# A helical minibinder against an Agaricomycetes HIT domain-containing protein

Target, the HIT domain-containing protein or possibly one domain of it: MATTHDDQCVFCLIIQGTIPSFKLFETEHSLAFLDINPISEGHTQVIPKCKYTHLDSETFRPGLKLISTGLDHAKTLGDLPDEYLRDIGPVLKKVALSTGIEAYNIVQNNGEIAFQHVGHVHFHVLPKPSEEEGLILTIGQNWPQKNVGKEELAATLAKMKERL

Starting binder, 91 residues: MSERKRRERELLKNVARAVNRYFPREFAENVGSIFRLLNNPNVSEEALRIVKDYILAVLYDFVGEPGKSDAELRERKRRAEEALERAIREQ

Co-folded model of the target and the binder:
């Protein structure tokens, strides 16, 4: 018999209210809450809400009613309906400003090799209060650039336009 | 053993795994004992309730709960820890 993997997403549990979080605020389509393993003070997760599964939140916390948002579980950006994605931009701005730190990165990873470790679309707001804190990016070392000619760029552009 | 109890045990195991992955410091002391109880197919309904209550008590003590003081949350967590210890001994 095959080993079953735990499919229960911690972010869905937080959205459902099954487990608590350091919630910053919530909109119709989005939830913002602090990362409990921050890389800098104010590191925040902004996530689209998902459709709840069979977990009954009243079983875990009496008096809490489970409310489905109607969104199926969006694992990567491509799975996220435009309606939910439209809401994310204003939320990210509000979160970033609430940190009081002028420099920051916004990162959304899609796929394991791009460092997505939770299978639920999530945007990191990563305050950068100094060169030593927050996300460390070094051009040339972990941001290598390719040297390409105009023919390669034109071919890439044509292929991408065909898929639009 | 009822089908409902089996489903609740599996759901609680899933919740425990998710919570331990993202709150490992908060559960470090008791995570082994929790999975020992949950992996027992003959675990009682009372022990399942005790594990659920313990998980929630730990999380709310860490995060806070509206309408509850820090002292109330710590006391609820302490009682849940005692109940968990008893459930482990009675296994």
């Amino acid at each position: 018999m095959a080993t079953t993997h735990d499919d229960q997403c911690v972010f869905c549990l937080i959205i459902q209210g099954t487990i608590p979080s350091f919630k910053l605020f919530e909109t119709e389509h989005s939830l913002a809450f602090l990362d409990i393993n921050p890389i800098s003070e104010g590191h925040t997760q902004v996530i689209p809400k998902c459709k709840y599964t069979h977990l009954d939140s009243e079983t875990f916390r009496p008096g809490l009613k489970l409310i489905s948002t109607g969104l199926d579980h969006a694992k990567t950006l491509g799975d996220l309906p435009d309606e939910y994605l439209r809401d994310i931009g204003p939320v990210l701005k509000k979160v970033a400003l609430s940190t009081g730190i002028e420099a920051y990165n916004i990162v959304q990873n899609n796929g394991e090799i791009a460092f997505q470790h939770v299978g639920h679309v999530h945007f990191h707001v990563l305050p950068k209060p100094s060169e030593e804190e927050g996300l460390i990016l070094t051009i040339g070392q972990n941001w290598p650039q390719k040297n390409v000619g105009k023919e390669e760029l034109a071919a890439t552009l044509a292929k991408m336009k065909e898929r639009l | 053993m009822s089908e409902r109890k089996r489903r609740e045990r599996e759901l609680l195991k899933n919740v425990a795994r998710a919570v331990n992955r993202y709150f490992p410091r908060e559960f470090a002391e008791n995570v082994g004992s929790i999975f020992r109880l949950l992996n027992n197919p003959n675990v009682s309904e009372e022990a399942l309730r005790i594990v659920k209550d313990y998980i929630l008590a730990v999380l709310y003590d860490f995060v806070g709960e509206p309408g509850k003081s820090d002292a109330e949350l710590r006391e609820r967590k302490r009682r849940a820890e005692e109940a968990l210890e008893r459930a482990i001994r009675e296994q």

The site was a largely nonpolar surface of short helices and loops. Binder helix 1 lay across target V10, L13, I19, I36 and F60, while helix 3 covered target I19 through F22 and also reached F60. All structures and binding effects described here were computed, and none was measured. Each mutant was built on the best design up to that point, called the current lead, and compared with it.

## The loop after helix 3

The first change, E65->L, replaced a binder glutamate that had no stable contact with the target. What it did to predicted binding was weaken it, and the starting design remained the lead. The mutant could not be placed on the target with confidence. A polar group may suit this loop better than leucine does, but the contacts offered no explanation.

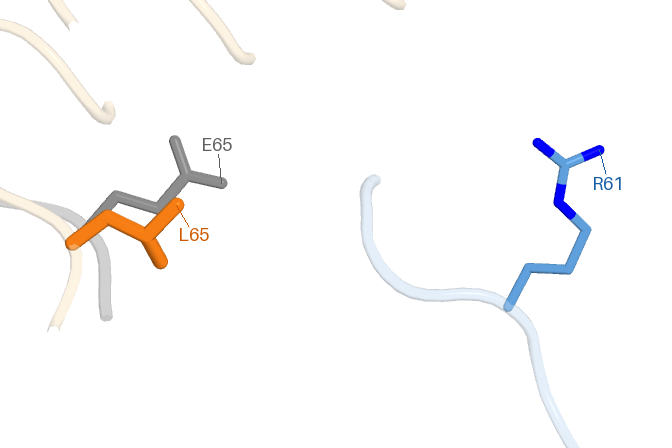
Binder change E65->L near target R61, with the old side chain in gray, the new one in orange and target residues in blue. These views use one predicted model apiece and draw its polar contacts as dashes; the text counts only contacts that most of the models share.

## The face of helix 1

L11->I exchanged one isomer for another at a binder position with no lasting target contact. The modeled complex suggested that this change tightened binding, and it was carried forward. I11 now rested against target L55, and binder A18 moved from target V10 to Q8. Isoleucine branches closer to the backbone than leucine, which may have presented its nonpolar surface at a better angle.

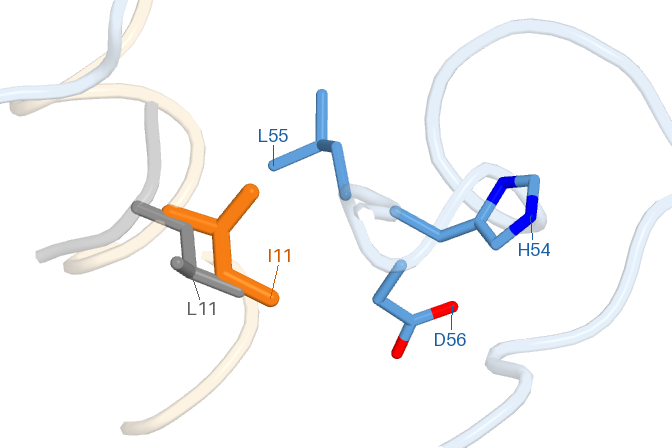
Binder change L11->I beside target H54, L55 and D56.

V15->L added a carbon to a binder side chain that sat against target L13, L55 and F60. The predicted effect on binding, judged against the current lead, was a large reduction. The binder shifted, leaving L15 only grazing target L13 and I19. Binder A18 regained target V10, but binder L12 and L56 both came off target F60. The longer side chain probably did not fit the space that valine had filled.

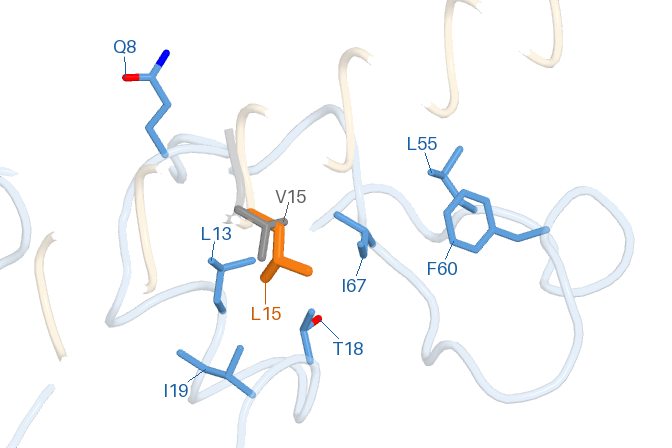
Binder change V15->L among target L13, I19, L55 and F60.

F23->R put a charged, flexible side chain in place of the binder ring that lay on target I36. Predicted affinity fell far below that of the current lead, and no reliable binding arrangement emerged. Arginine was likely a poor partner for an isoleucine, offering less nonpolar surface and a charge that needs water or a polar neighbor.

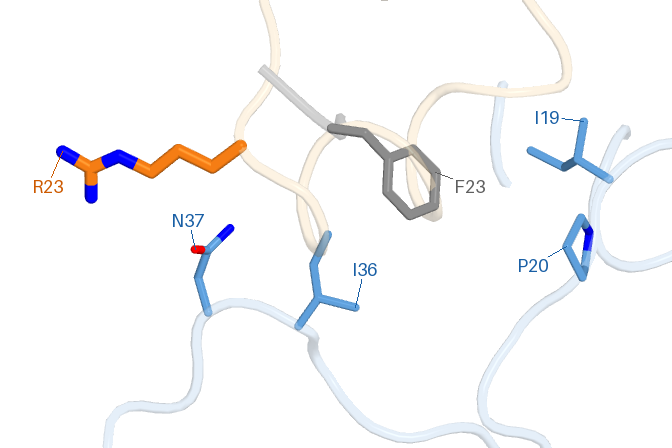
Binder change F23->R, overlaid on the earlier design's pose, with target I19, P20, I36 and N37.

V15->W placed the largest side chain at the binder position facing target L13, L55 and F60. With it, the binder's modeled hold on the target loosened sharply, so valine stayed. W15 did lie against target L13, I19 and F60, but the binder was displaced. Its L12 left target F60, and its K52 lost a hydrogen bond to the backbone of target T59. As with leucine, extra bulk here seemed to cost the neighboring residues their contacts.

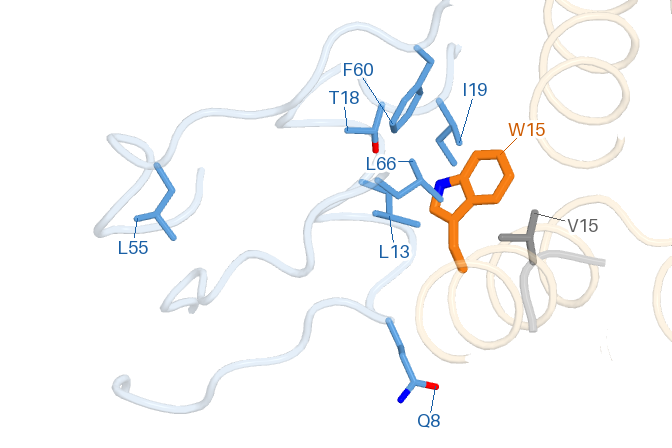
Binder change V15->W among target L13, I19, L55 and F60.

The next mutant combined N14->L/V19->W/L59->Y. Binder N14 had brushed target D6 and Q8, V19 had sat on target I19, and L59, from helix 3, had covered target I19 and P20. What the trio did to predicted binding was weaken it greatly, and it was dropped. The complex could not be modeled confidently. Larger aromatic residues may have crowded target I19 from both helices, and leucine may have suited the polar edge poorly, but the effects could not be separated.

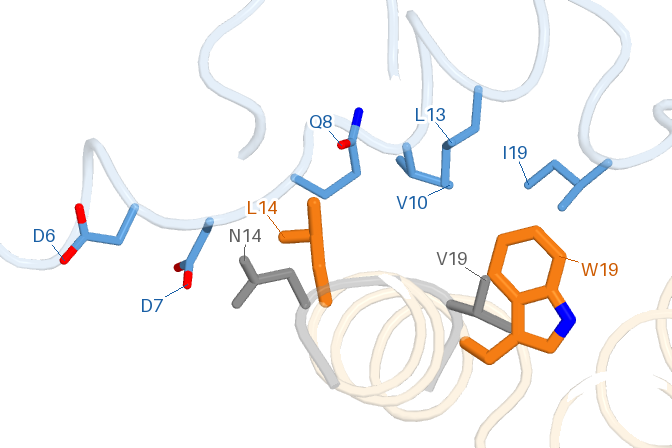
Binder changes N14->L and V19->W, overlaid on the earlier design's pose, with target D6, Q8, V10, L13 and I19.

L12->F introduced a ring where the binder's leucine had leaned on target F60. The modeled complex suggested tighter binding than in the current lead, and this mutant took its place. F12 spanned target T59 and F60, while binder I55 gained target F60 and binder L56 gained target R61. Binder V15 gave up target L55, and the hydrogen bond from binder K52 to target T59 disappeared. The broader aromatic face probably covered this patch well enough to outweigh those losses.

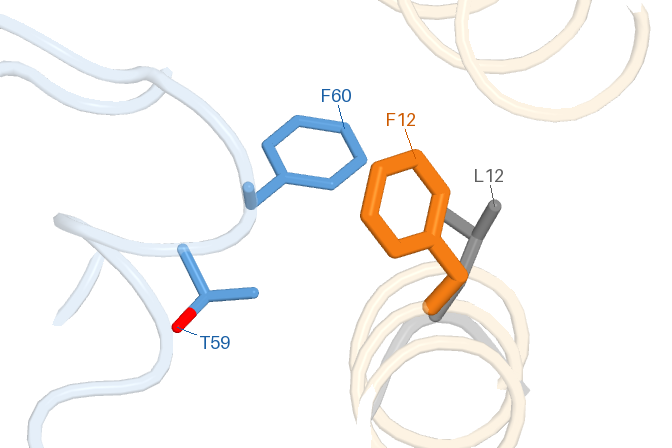
Binder change L12->F against target T59 and F60.

R9->K swapped one positive side chain for another at a binder position that made no steady contact. The computed effect on binding was about neutral, and the lead kept R9. Lysine also stayed clear of the target, as might be expected of a conservative change outside the interface.

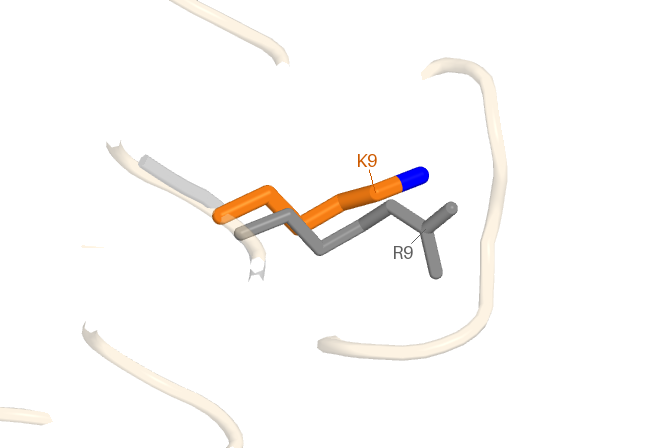
Binder change R9->K, with no target residue close enough to be drawn.

## Helix 3 and the aromatic side chains

L56->R placed a positive charge on a binder position that had rested against target R61. Predicted affinity diminished relative to the current lead, which stayed as it was. R56 made only glancing contact with target F60. Binder Y22 picked up target I14, but binder I11 lost target D56 and T59, and binder F12 lost target T59. Removing leucine's nonpolar packing may have unsettled this end of the interface, and a like charge near target R61 was unlikely to compensate.

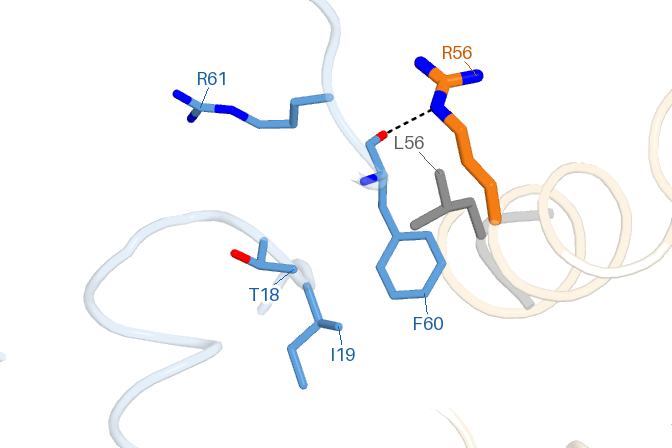
Binder change L56->R near target T18, I19, F60 and R61.

V63->W enlarged the binder residue that nestled against target P20, S21 and F22. With this change, the predicted hold on the target became much looser, and no convincing complex was obtained. Valine apparently sat too close to this target loop to leave room for an indole ring.

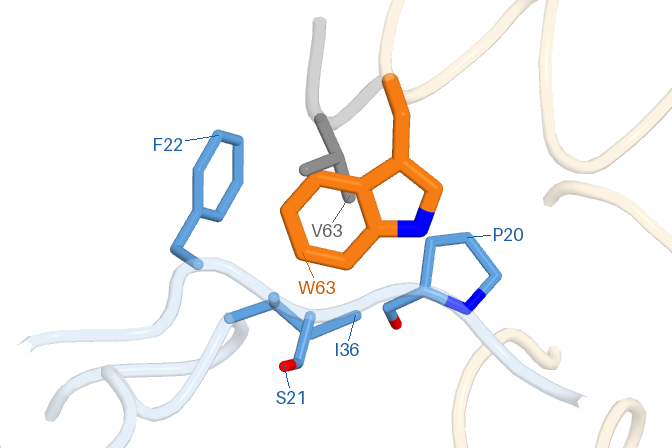
Binder change V63->W beside target P20, S21, F22 and I36.

F12->Y/Y22->Q/Y60->F altered three binder aromatics at once. F12 had covered target T59 and F60, and Y22 had lain on target V10, F11 and I36. Y60 had touched target P20 and hydrogen-bonded to target R61. What the combination did to modeled binding was weaken it, so none of it was kept.

The binder adopted a different pose, with Y12 skimming target L13, T18 and I19, and Q22 skimming target I36 and N37. The new phenylalanine at binder position 60 still met target P20 but had no hydroxyl to offer target R61. Losing the ring at position 22, losing that hydrogen bond or adding a hydroxyl at position 12 could each have contributed.

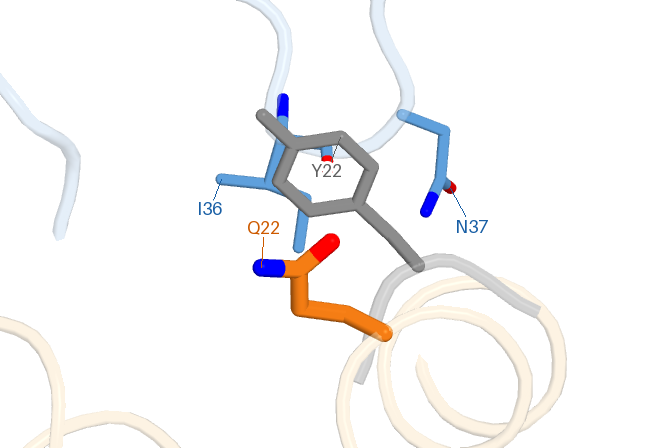
Binder change Y22->Q near target I36 and N37, with the old binder overlaid on the new pose.

## The periphery

E10->R/P24->R/S69->T changed one binder residue in helix 1 and two in loops, none of them in steady contact with the target. The modeled complex suggested that together they tightened binding, and all three entered the lead. The new side chains made no stable contacts either, although binder Y22 traded target F11 for I14. Added positive charge might have complemented acidic target residues such as D6, or the loops might have settled differently. The contacts did not account for the gain, and no single change could be credited.

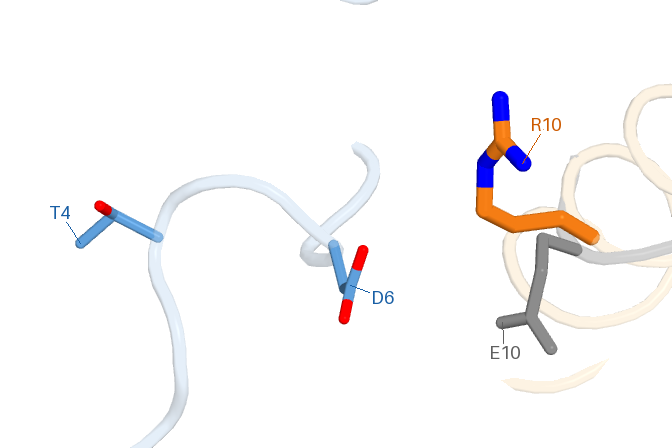
Binder change E10->R near target T4 and D6.

## Around target F60 and R61

L56->D put a short acidic side chain where the binder's leucine now lay against both target F60 and R61. The predicted effect on binding was a reduction, and leucine was retained. D56 did form a salt bridge with target R61. However, binder Y60 lost its hydrogen bond to that arginine, and binder K52 ended up close to its like charge. Since both charges fared worse at position 56, nonpolar packing probably mattered more there than charge pairing.

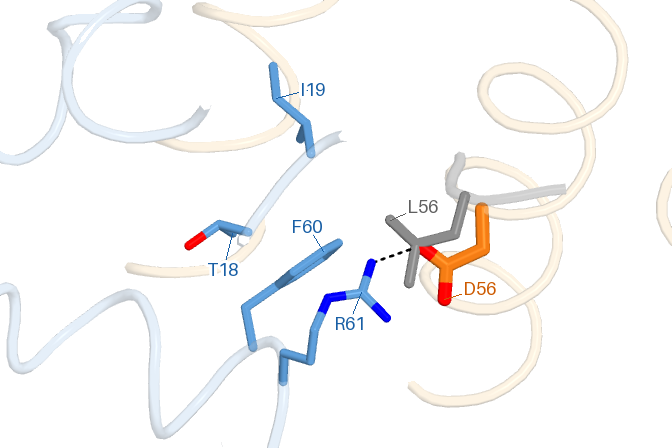
Binder change L56->D near target T18, I19, F60 and R61.

V15->L was then made in the updated lead, where the binder's valine contacted target L13 and F60. Predicted affinity dropped far below that of the lead, and this time the binder found no dependable placement. The changes adopted since the earlier attempt had apparently made no extra room at position 15.

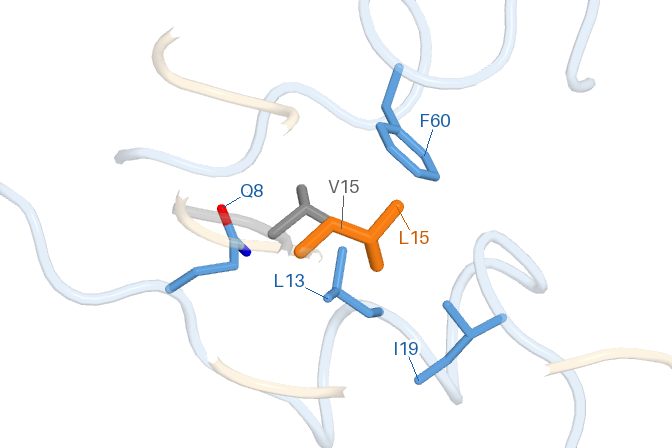
Binder change V15->L, overlaid on the earlier design's pose, with target Q8, L13, I19 and F60.

I55->A trimmed a binder side chain that lay against target F60 to a methyl group. With it, the modeled hold on the target loosened greatly, and the change was discarded. No confident complex formed. Alanine probably left a gap beside the target's ring, and it may also have weakened the packing between the binder's own helices.

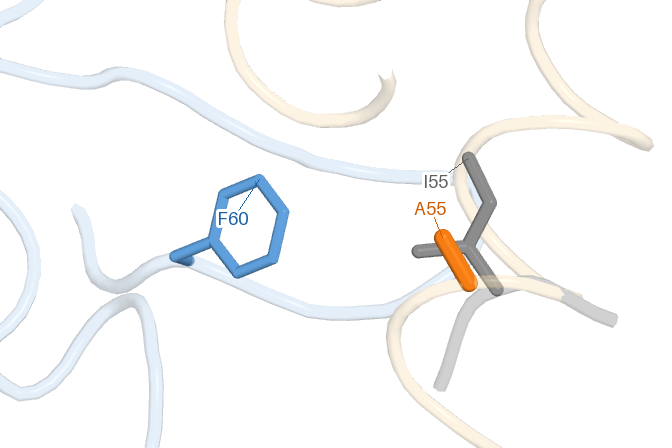
Binder change I55->A beside target F60.

## The resulting complex

The best design carried E10->R/L11->I/L12->F/P24->R/S69->T. It was predicted to bind far better than the starting design, and its interface was modeled with confidence.

Final binder: MSERKRRERRIFKNVARAVNRYFRREFAENVGSIFRLLNNPNVSEEALRIVKDYILAVLYDFVGEPGKTDAELRERKRRAEEALERAIREQ

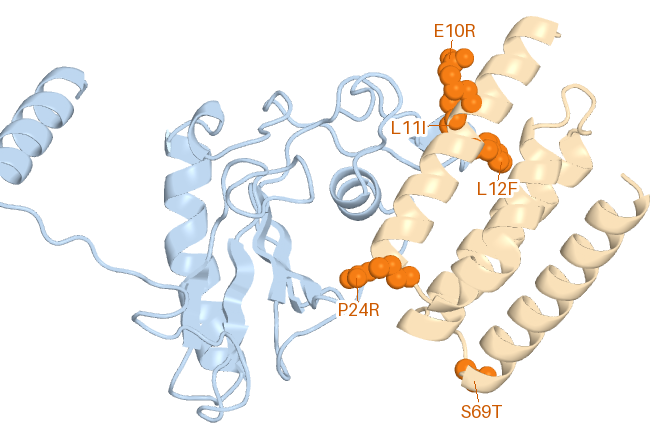
The whole final complex, with the target in pale blue, the binder in pale orange and the side chains that differ from the start as orange spheres.

## What the target wants from a binder

The predictions favored a close-fitting nonpolar surround for target F60, supplied by binder F12, V15, K52, I55 and L56, with I11 alongside on target D56 and T59. Phenylalanine was preferred to leucine at position 12, and isoleucine to leucine at 11. Position 55 needed more bulk than alanine, and position 56 did better with leucine than with either charge, even one that formed a salt bridge.

Compact valines were favored at binder position 15, on target L13 and F60, and at 63, on target P20 through F22. Binder V19 and L59 covered target I19, but were enlarged only in combination, so their individual limits remained uncertain.

Binder Y22, F23 and F62 gathered around target I36, and at position 23 the ring was strongly favored over arginine. Hydrogen bonds supplemented the packing, from binder Y60 to target R61, from the binder's Y22 backbone to target N37, and from binder R25 to the backbone of target I36. The arginines at 10 and 24 and the threonine at 69 were supported only as a set.

Overall, the predictions argued against extra bulk at binder positions 15 and 63, charges at 23 and 56, a small residue at 55, and leucine in place of the loop glutamate at 65.